Biochemist: A tryptophan stands out at this site, in the loop leading into the last strand of the target, 5-hydroxyisourate hydrolase from Herpotrichiellaceae.

The target sequence is MASPITCHVLNTLSGTPASGLKATLTLLSPDGSTSAQPTVSFAAVTNEDGRVKDWEQSAGRSVSDVMERYSHGERIAWSIKFEVGAWYEEKGIESFWPEVEVKFYVKKGERHYHVPVLVGPWTYTTYRGS

The starting minibinder, 90 residues long, is GKERTVHIKAKKKDGIYTMDAKINDKITITAQIPPRSAKAEKPDPKAIRKLLKLLKDDDEAKIALLAAVFAQQHVDLPDGDYDVRFTLPQ

Predicted complex (target, then binder):
Amino acid sequence: MASPITCHVLNTLSGTPASGLKATLTLLSPDGSTSAQPTVSFAAVTNEDGRVKDWEQSAGRSVSDVMERYSHGERIAWSIKFEVGAWYEEKGIESFWPEVEVKFYVKKGERHYHVPVLVGPWTYTTYRGS
Amino acid sequence: GKERTVHIKAKKKDGIYTMDAKINDKITITAQIPPRSAKAEKPDPKAIRKLLKLLKDDDEAKIALLAAVFAQQHVDLPDGDYDVRFTLPQ
């Protein structure tokens, strides 16, 4: 079952997918300034293609369950945090970034979000296509 | 090769170079490049070619990659707006 929130991470240093990268998806406040209370987070590790297609359940709830419950406002912020520092360190590569966090809005009535990221030890790039 | 023009806003603040790029009002690209106090890694053309092959059906991702490479190569651009033309490889 595919998650309503997916991501894809490519390592620009090696020219390959960023496989085995730890990622944490977190529900934030409506303006994205703080985490929701209580904290709602989901964990995953990118697959061999550098993708997260599904997240571990949190307290017995899926990402879909939480999105439905917190969809009453016009929009709400979420973030994905990628542990790129540890990931590069395991490869003997020094990273300027201990982690990379990408914030995005989830709107009422939209069912799918894809978060693409290009990582490097000294740069990262994200984009949103239509 | 298909050509795409990317509007890039270059800005440097507190030593961090930010390059925001926009393609046909549909794609927003943000690259963050830190101050260079250590030896900077240059993009390896072989690695970039591998990614372009991997992304061959996704023109938006290819343009994002090329814009990210551009940002790494031009961290000393003055603040301002630029139109940069990229030719997508076949």
């Amino acid at each position: 079952m595919a998650s309503p929130i997916t991501c894809h991470v490519l390592n620009t240093l090696s020219g390959t997918p960023a496989s085995g990268l730890k990622a944490t998806l977190t529900l934030l406040s409506p303006d994205g300034s703080t985490s929701a209370q209580p904290t709602v987070s989901f964990a995953a590790v990118t697959n061999e293609d550098g993708r997260v297609k599904d997240w571990e359940q949190s307290a017995g709830r899926s990402v879909s369950d939480v999105m439905e419950r917190y969809s009453h406002g016009e929009r709400i912020a979420w973030s994905i945090k990628f542990e790129v520092g540890a990931w590069y360190e395991e490869k003997g590569i020094e990273s300027f970034w201990p982690e990379v966090e990408v914030k995005f809005y989830v709107k009422k009535g939209e069912r799918h979000y894809h978060v693409p990221v290009l990582v490097g030890p000294w740069t990262y790039t994200t984009y949103r296509g239509s | 090769g298909k050509e795409r023009t990317v509007h890039i806003k270059a800005k440097k603040k507190d030593g961090i170079y930010t390059m925001d790029a926009k393609i046909n009002d549909k794609i927003t690209i943000t690259a963050q490049i830190p101050p260079r106090s250590a030896k900077a890694e240059k993009p390896d053309p072989k690695a970039i070619r591998k990614l372009l092959k991997l992304l061959k059906d996704d023109d938006e991702a290819k343009i994002a990659l090329l814009a990210a490479v551009f940002a790494q190569q031009h961290v000393d651009l003055p603040d301002g707006d630029y139109d940069v033309r990229f030719t997508l490889p076949q």

How do they meet?

Structural biologist: All structures and outcomes here come from computation, not from measurement. The binder's third strand pairs with the target's Tyr124 to Arg128, and the following loop meets that tryptophan, Trp122. Binder helix 1 covers the target's Leu10 to Pro17, while helix 2 lies over Leu118, Thr123, Thr125 and Tyr127. Numbers above 90 always belong to the target, and lower ones are the binder's unless I say otherwise.

Biochemist: What does the first round, K26A+E60Q, do?

Structural biologist: Predicted affinity is essentially unchanged. Ala26, in strand 3, makes a backbone hydrogen bond with Ser130, which lysine only grazed, and Gln60 in helix 2 settles against Gly129. These contacts with the target's tail seem to add little, and the starting design remains the parent.

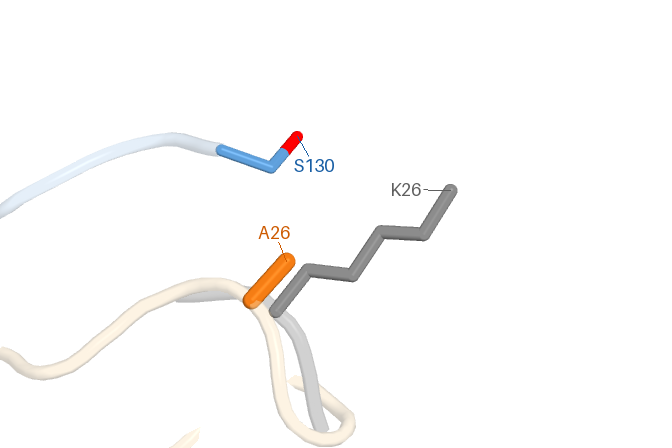
K26A beside target Ser130, with the old side chain gray, the new one orange and target residues blue. These views use one predicted model apiece and draw its polar contacts as dashes; the text follows the consensus of the predictions, so the two can differ.

Biochemist: And I27M+R36G?

Structural biologist: The predicted effect is positive, so this becomes the parent. Ile27 hardly reached the target, whereas the longer, flexible methionine lies against Tyr127 and Gly129. Loop position 36 only skims Trp122 either way, and Gln32 loses contact with Trp97. Better packing at 27 is a plausible cause, though the replacements aren't separated.

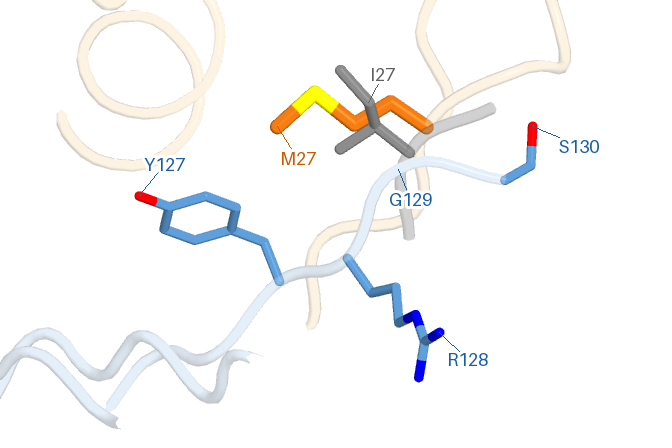
I27M with target Tyr127, Arg128, Gly129 and Ser130.

Biochemist: What about K26I+Q32D, both in strand 3?

Structural biologist: That is predicted to destabilize the complex severely. Position 26 loses the backbone bonds to Ser130 that it has in this parent, and position 32 loses both its pairing and its packing with Tyr124. Aspartate is a poor strand former and puts a charge beside aromatic rings, which may loosen the pairing.

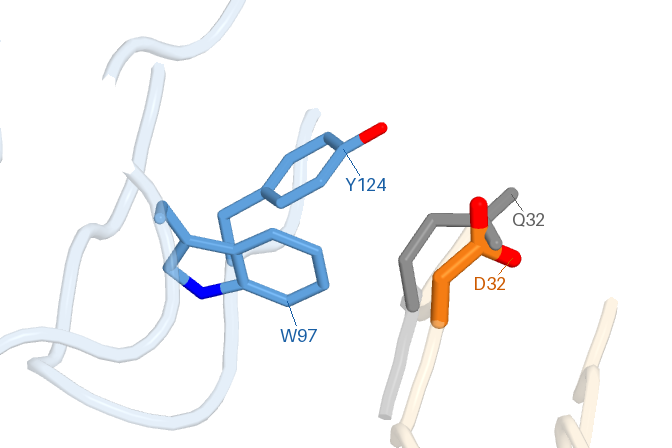
Q32D near target Trp97 and Tyr124.

Biochemist: How does E60R+Q72I in helix 2 fare?

Structural biologist: It performs like the parent in silico and isn't kept. Arg60 reaches Gly129, where glutamate only brushed Tyr127, and Ile72 rests on Thr123 as glutamine did. Glu41 also picks up contacts from Gly120 to Thr123, without net benefit. Both replaced positions look tolerant.

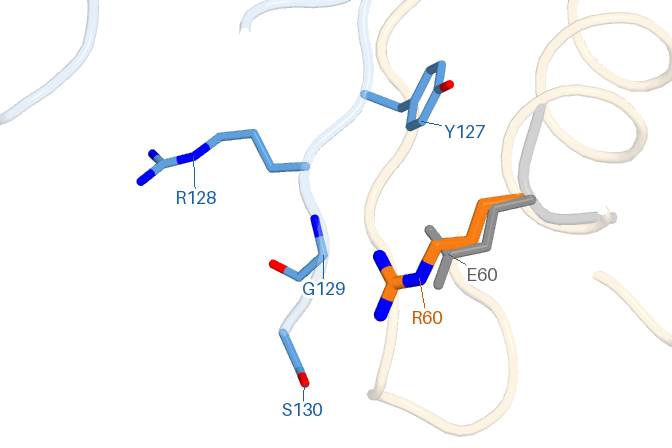
E60R alongside target Tyr127 to Ser130.

Biochemist: Suppose E60R comes with a different partner, as I29Y+E60R?

Structural biologist: The combination is computed to be highly unfavorable. No reliable binding arrangement emerges, so there are no new contacts to read. Since Arg60 was tolerated in the previous round, suspicion falls on Tyr29. Isoleucine there sits against Tyr127, and a bulky ring may not fit.

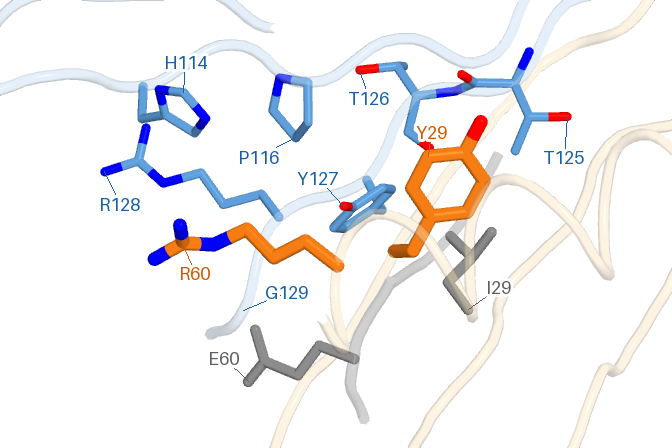
I29Y+E60R laid onto the parent's pose, with target residues including Pro116, Thr125 and Tyr127.

Biochemist: What happens with Q32R+A47N?

Structural biologist: The predicted effect is neutral, and the parent stays. Arg32 keeps the pairing with Tyr124 and adds a backbone bond to Thr123. In helix 1, Asn47 retains alanine's contact with target Ser14 and hydrogen-bonds to the backbone of target Leu13. Losses at Ile33 and Lys50 may offset those gains.

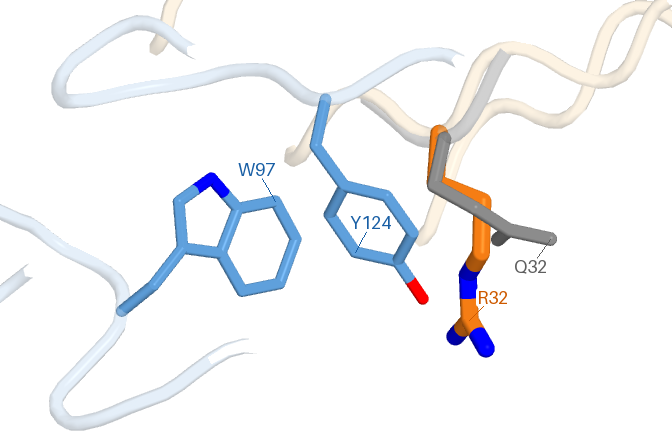
Q32R next to target Trp97 and Tyr124.

Biochemist: And K26Y+T28N+A47L+A68Y?

Structural biologist: Predicted affinity falls steeply, and the binder can't be placed with confidence. In the parent, the backbones of Lys26 and Thr28 bond to Ser130 and Arg128, while Ala47 and Ala68 nestle against target Ser14 and Thr125. Crowding at the alanine sites or poorer strand propensity at 28 could be responsible.

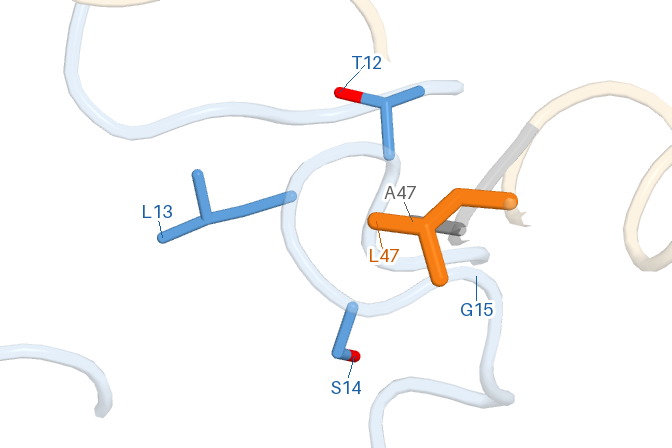
A47L by target Thr12, Leu13, Ser14 and Gly15.

Biochemist: What does Q32V+E41T give?

Structural biologist: It ties with the parent in silico and isn't carried forward. Valine suits a strand, and Val32 keeps the Tyr124 pairing while adding Trp97 packing and a backbone bond to Thr123. Loop residue 41 goes from grazing target Leu13 to leaning on Trp122. Ile33 loses Thr123, perhaps cancelling the benefit.

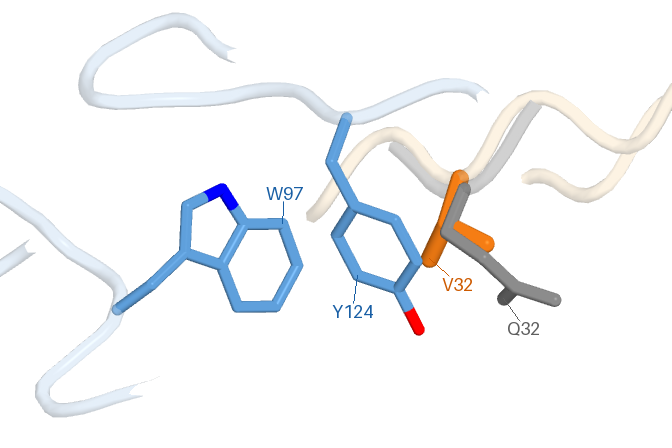
Q32V with target Trp97 and Tyr124.

Biochemist: How about D25L+K50Q?

Structural biologist: This pair underperforms in silico. Lys50, in helix 1, hydrogen-bonds to the backbone of target Ser14 and lies along target Gly15, whereas the shorter glutamine only bonds to the Gly15 backbone. Loop residue 25, previously free, gains a backbone bond to Ser130 as Lys26 loses one. That looks like an even trade, making position 50 the likelier cost.

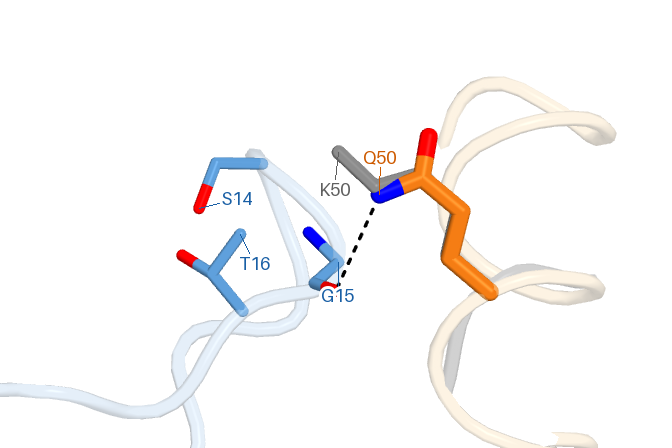
K50Q near target Ser14, Gly15 and Thr16.

Biochemist: What comes of the neighboring replacements K26R+M27N?

Structural biologist: They are predicted to destabilize the complex. Arg26 brings its positive charge close to Arg128. Asn27 bonds to that residue's backbone but gives up methionine's packing against Tyr127 and Gly129, and Thr28 loses its pairing with Arg128. Repulsion and lost packing probably combine to fray this end of the strand, despite Ile29 gaining Thr125.

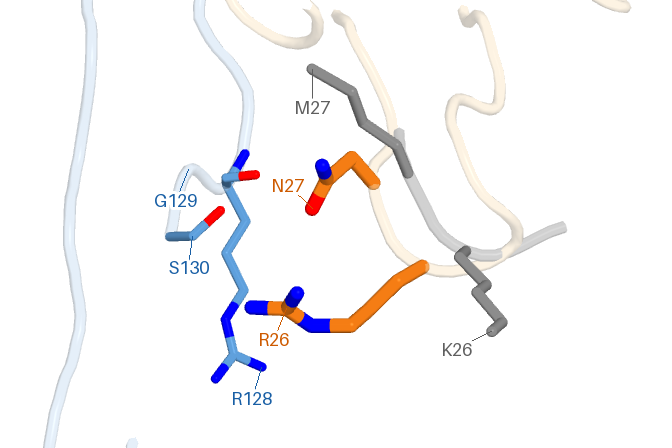
K26R+M27N with target Arg128, Gly129 and Ser130, the old binder laid onto the new pose.

Biochemist: And D25L+P43H?

Structural biologist: Predicted affinity holds level, so the parent stands. Leu25 just brushes Ser130, and loop position 43 makes no lasting contact as proline or histidine. Gln32 and Glu41 gain some packing, while Leu65 loses Leu118. The tolerance of Leu25 here supports blaming K50Q earlier.

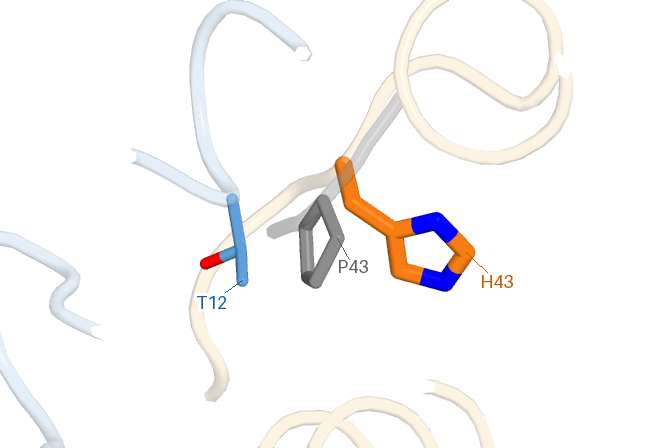
P43H and target Thr12.

Biochemist: What is the result of A40Y+L51V+L54F+A61R?

Structural biologist: The predicted effect is strongly negative, with no trustworthy model of the complex. In the parent, Ala40 touches Trp122, Leu51 fits among target Leu10, Thr12, Gly15 and Thr16, Leu54 covers target Pro17, and Ala61 is near Tyr127. Shrinking Leu51 might leave a gap, and the three enlargements might clash, but none can be singled out.

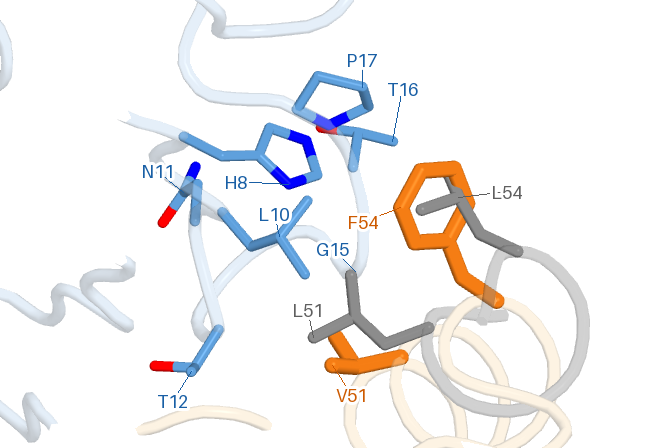
L51V+L54F among target residues including Leu10, Thr12, Gly15 and Pro17.

Biochemist: And A31S+Q32V+S37K+A61G?

Structural biologist: That set is computed to be favorable and becomes the parent. Ser31 turns alanine's simple contact with Thr125 into a hydrogen bond, and Val32 adds Trp97 to its Tyr124 contacts. Lys37 lies against Trp122, as serine did. Gly61 hardly contacts Tyr127, but Asp58 now hydrogen-bonds to that tyrosine and Glu60 rests against it, perhaps because there is more room. The credit can't be divided. Ala40 lets go of Trp122 and Lys26 of Ser130, so those contacts appear dispensable.

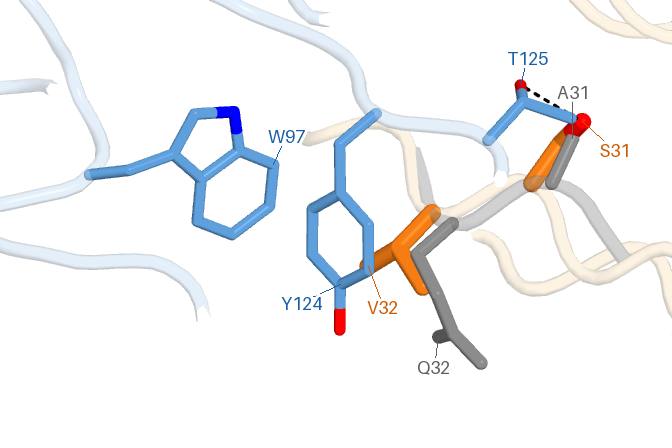
Q32V+A31S with target Trp97, Tyr124 and Thr125.

Biochemist: What about P34A+E41T, in the loop after strand 3?

Structural biologist: Predicted affinity rises sharply, making this the new parent. Ala34 keeps proline's contacts with Phe96, Trp97 and Trp122 and adds a backbone hydrogen bond with Trp122. Unlike proline, alanine has an amide hydrogen to donate, which could extend the strand pairing. Thr41 touches Pro121 as well as Trp122. Elsewhere, Lys37 forms a salt bridge with Glu94, binder Ile16 meets Phe96, and Pro43 meets target Thr12. E41T was part of a neutral pair earlier, which points toward P34A, although the background was different.

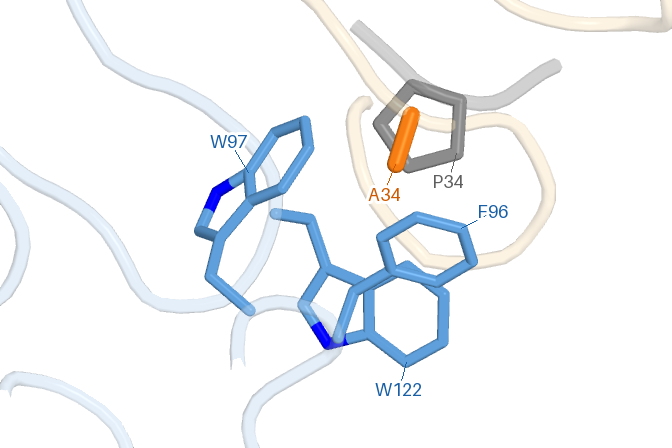
P34A with target Phe96, Trp97 and Trp122.

Biochemist: How does H74N+V75A compare?

Structural biologist: The predicted effect is negligible, and it isn't adopted. Neither loop position has a steady target contact before or after. Ile33, Ala47 and Leu51 gain contacts, while others disappear, including the bridge from Lys37 to Glu94. That bridge is therefore probably not essential.

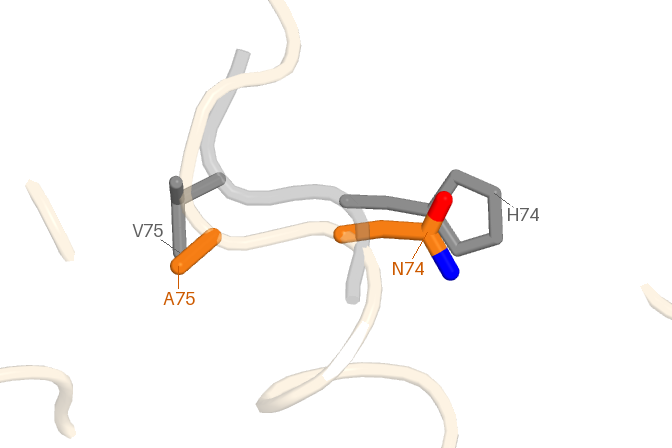
H74N+V75A, with no target residue near enough to draw.

Biochemist: And K37R+A47R+L55F+A64D?

Structural biologist: It underperforms badly in silico. Arg37 keeps Trp122 but not the Glu94 bridge. Arg47 bonds to the backbone of target Thr12, which alanine only skimmed, and Phe55 adds Tyr127 to leucine's contact with target Leu10. Asp64, however, loses alanine's contact with Tyr127, and Thr41 and Pro43 come away from the target. A charge on the packing face of helix 2 is a plausible culprit, though the added bulk may contribute.

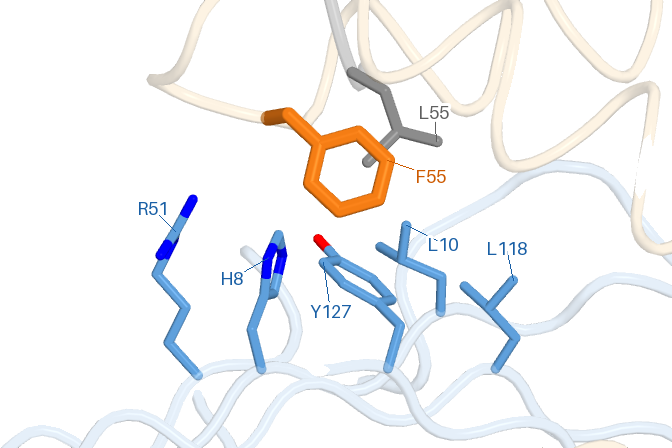
L55F among target His8, Leu10, Arg51, Leu118 and Tyr127.

Biochemist: What does K37I+A38S+A47I+L65E do?

Structural biologist: It is computed to be very unfavorable. The binder shifts, and positions 37 and 38 lose touch with the target, while Ile47 remains as marginal as alanine. Glu65 scarcely reaches Leu118, which leucine sat against, and the contacts of binder Ile16 with Phe96, Thr28 with Arg128 and Val32 with Trp97 vanish. A carboxylate facing a hydrophobic residue may drive the shift, but it isn't tested alone.

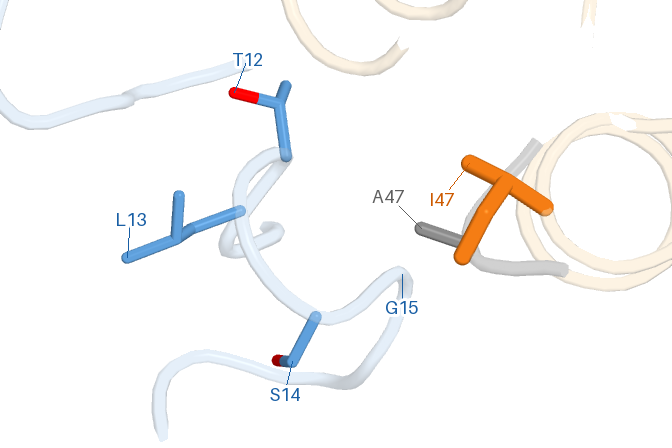
A47I beside target Thr12, Leu13, Ser14 and Gly15.

Biochemist: Which design comes out best overall?

Structural biologist: The one from the P34A+E41T round, carrying I27M+A31S+Q32V+P34A+R36G+S37K+E41T+A61G. It far outperforms the start in silico, and its interface is confidently predicted.

Its sequence is GKERTVHIKAKKKDGIYTMDAKINDKMTITSVIAPGKAKATKPDPKAIRKLLKLLKDDDEGKIALLAAVFAQQHVDLPDGDYDVRFTLPQ

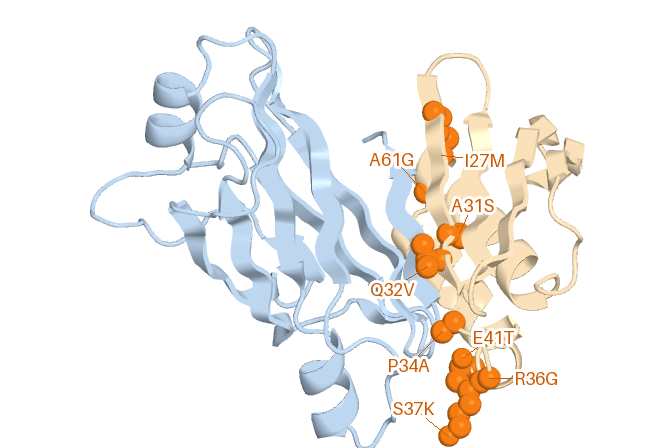
The whole final complex, with the target pale blue, the binder pale orange and side chains that differ from the start as orange spheres.

Biochemist: So what does this target want from a binder?

Structural biologist: The predictions favor continuous strand pairing, with binder positions 28, 30, 32 and 34 bonded to the backbones of Arg128, Thr126, Tyr124 and Trp122. Along that strand they favor methionine at 27 and isoleucine at 29 against Tyr127, a small hydroxyl at 31 for Thr125, valine or another strand-compatible residue at 32, and alanine rather than proline at 34, among the aromatic rings. Lys37 and Thr41 cover Trp122.

In the helices, they favor a long lysine at 50 reaching target Ser14, leucines at 51, 54 and 55 over the target's Leu10 to Pro17, leucine at 65 against Leu118, and small residues at 61, 64 and 68. Positions 60, 72, 74 and 75 look forgiving, and extra contacts with Ser130 offer little.

They argue against acidic residues at 32, 64 and 65, large side chains at 29 or 68, and arginine at 26 beside Arg128. Because every round combines replacements, these preferences for individual positions remain inferences.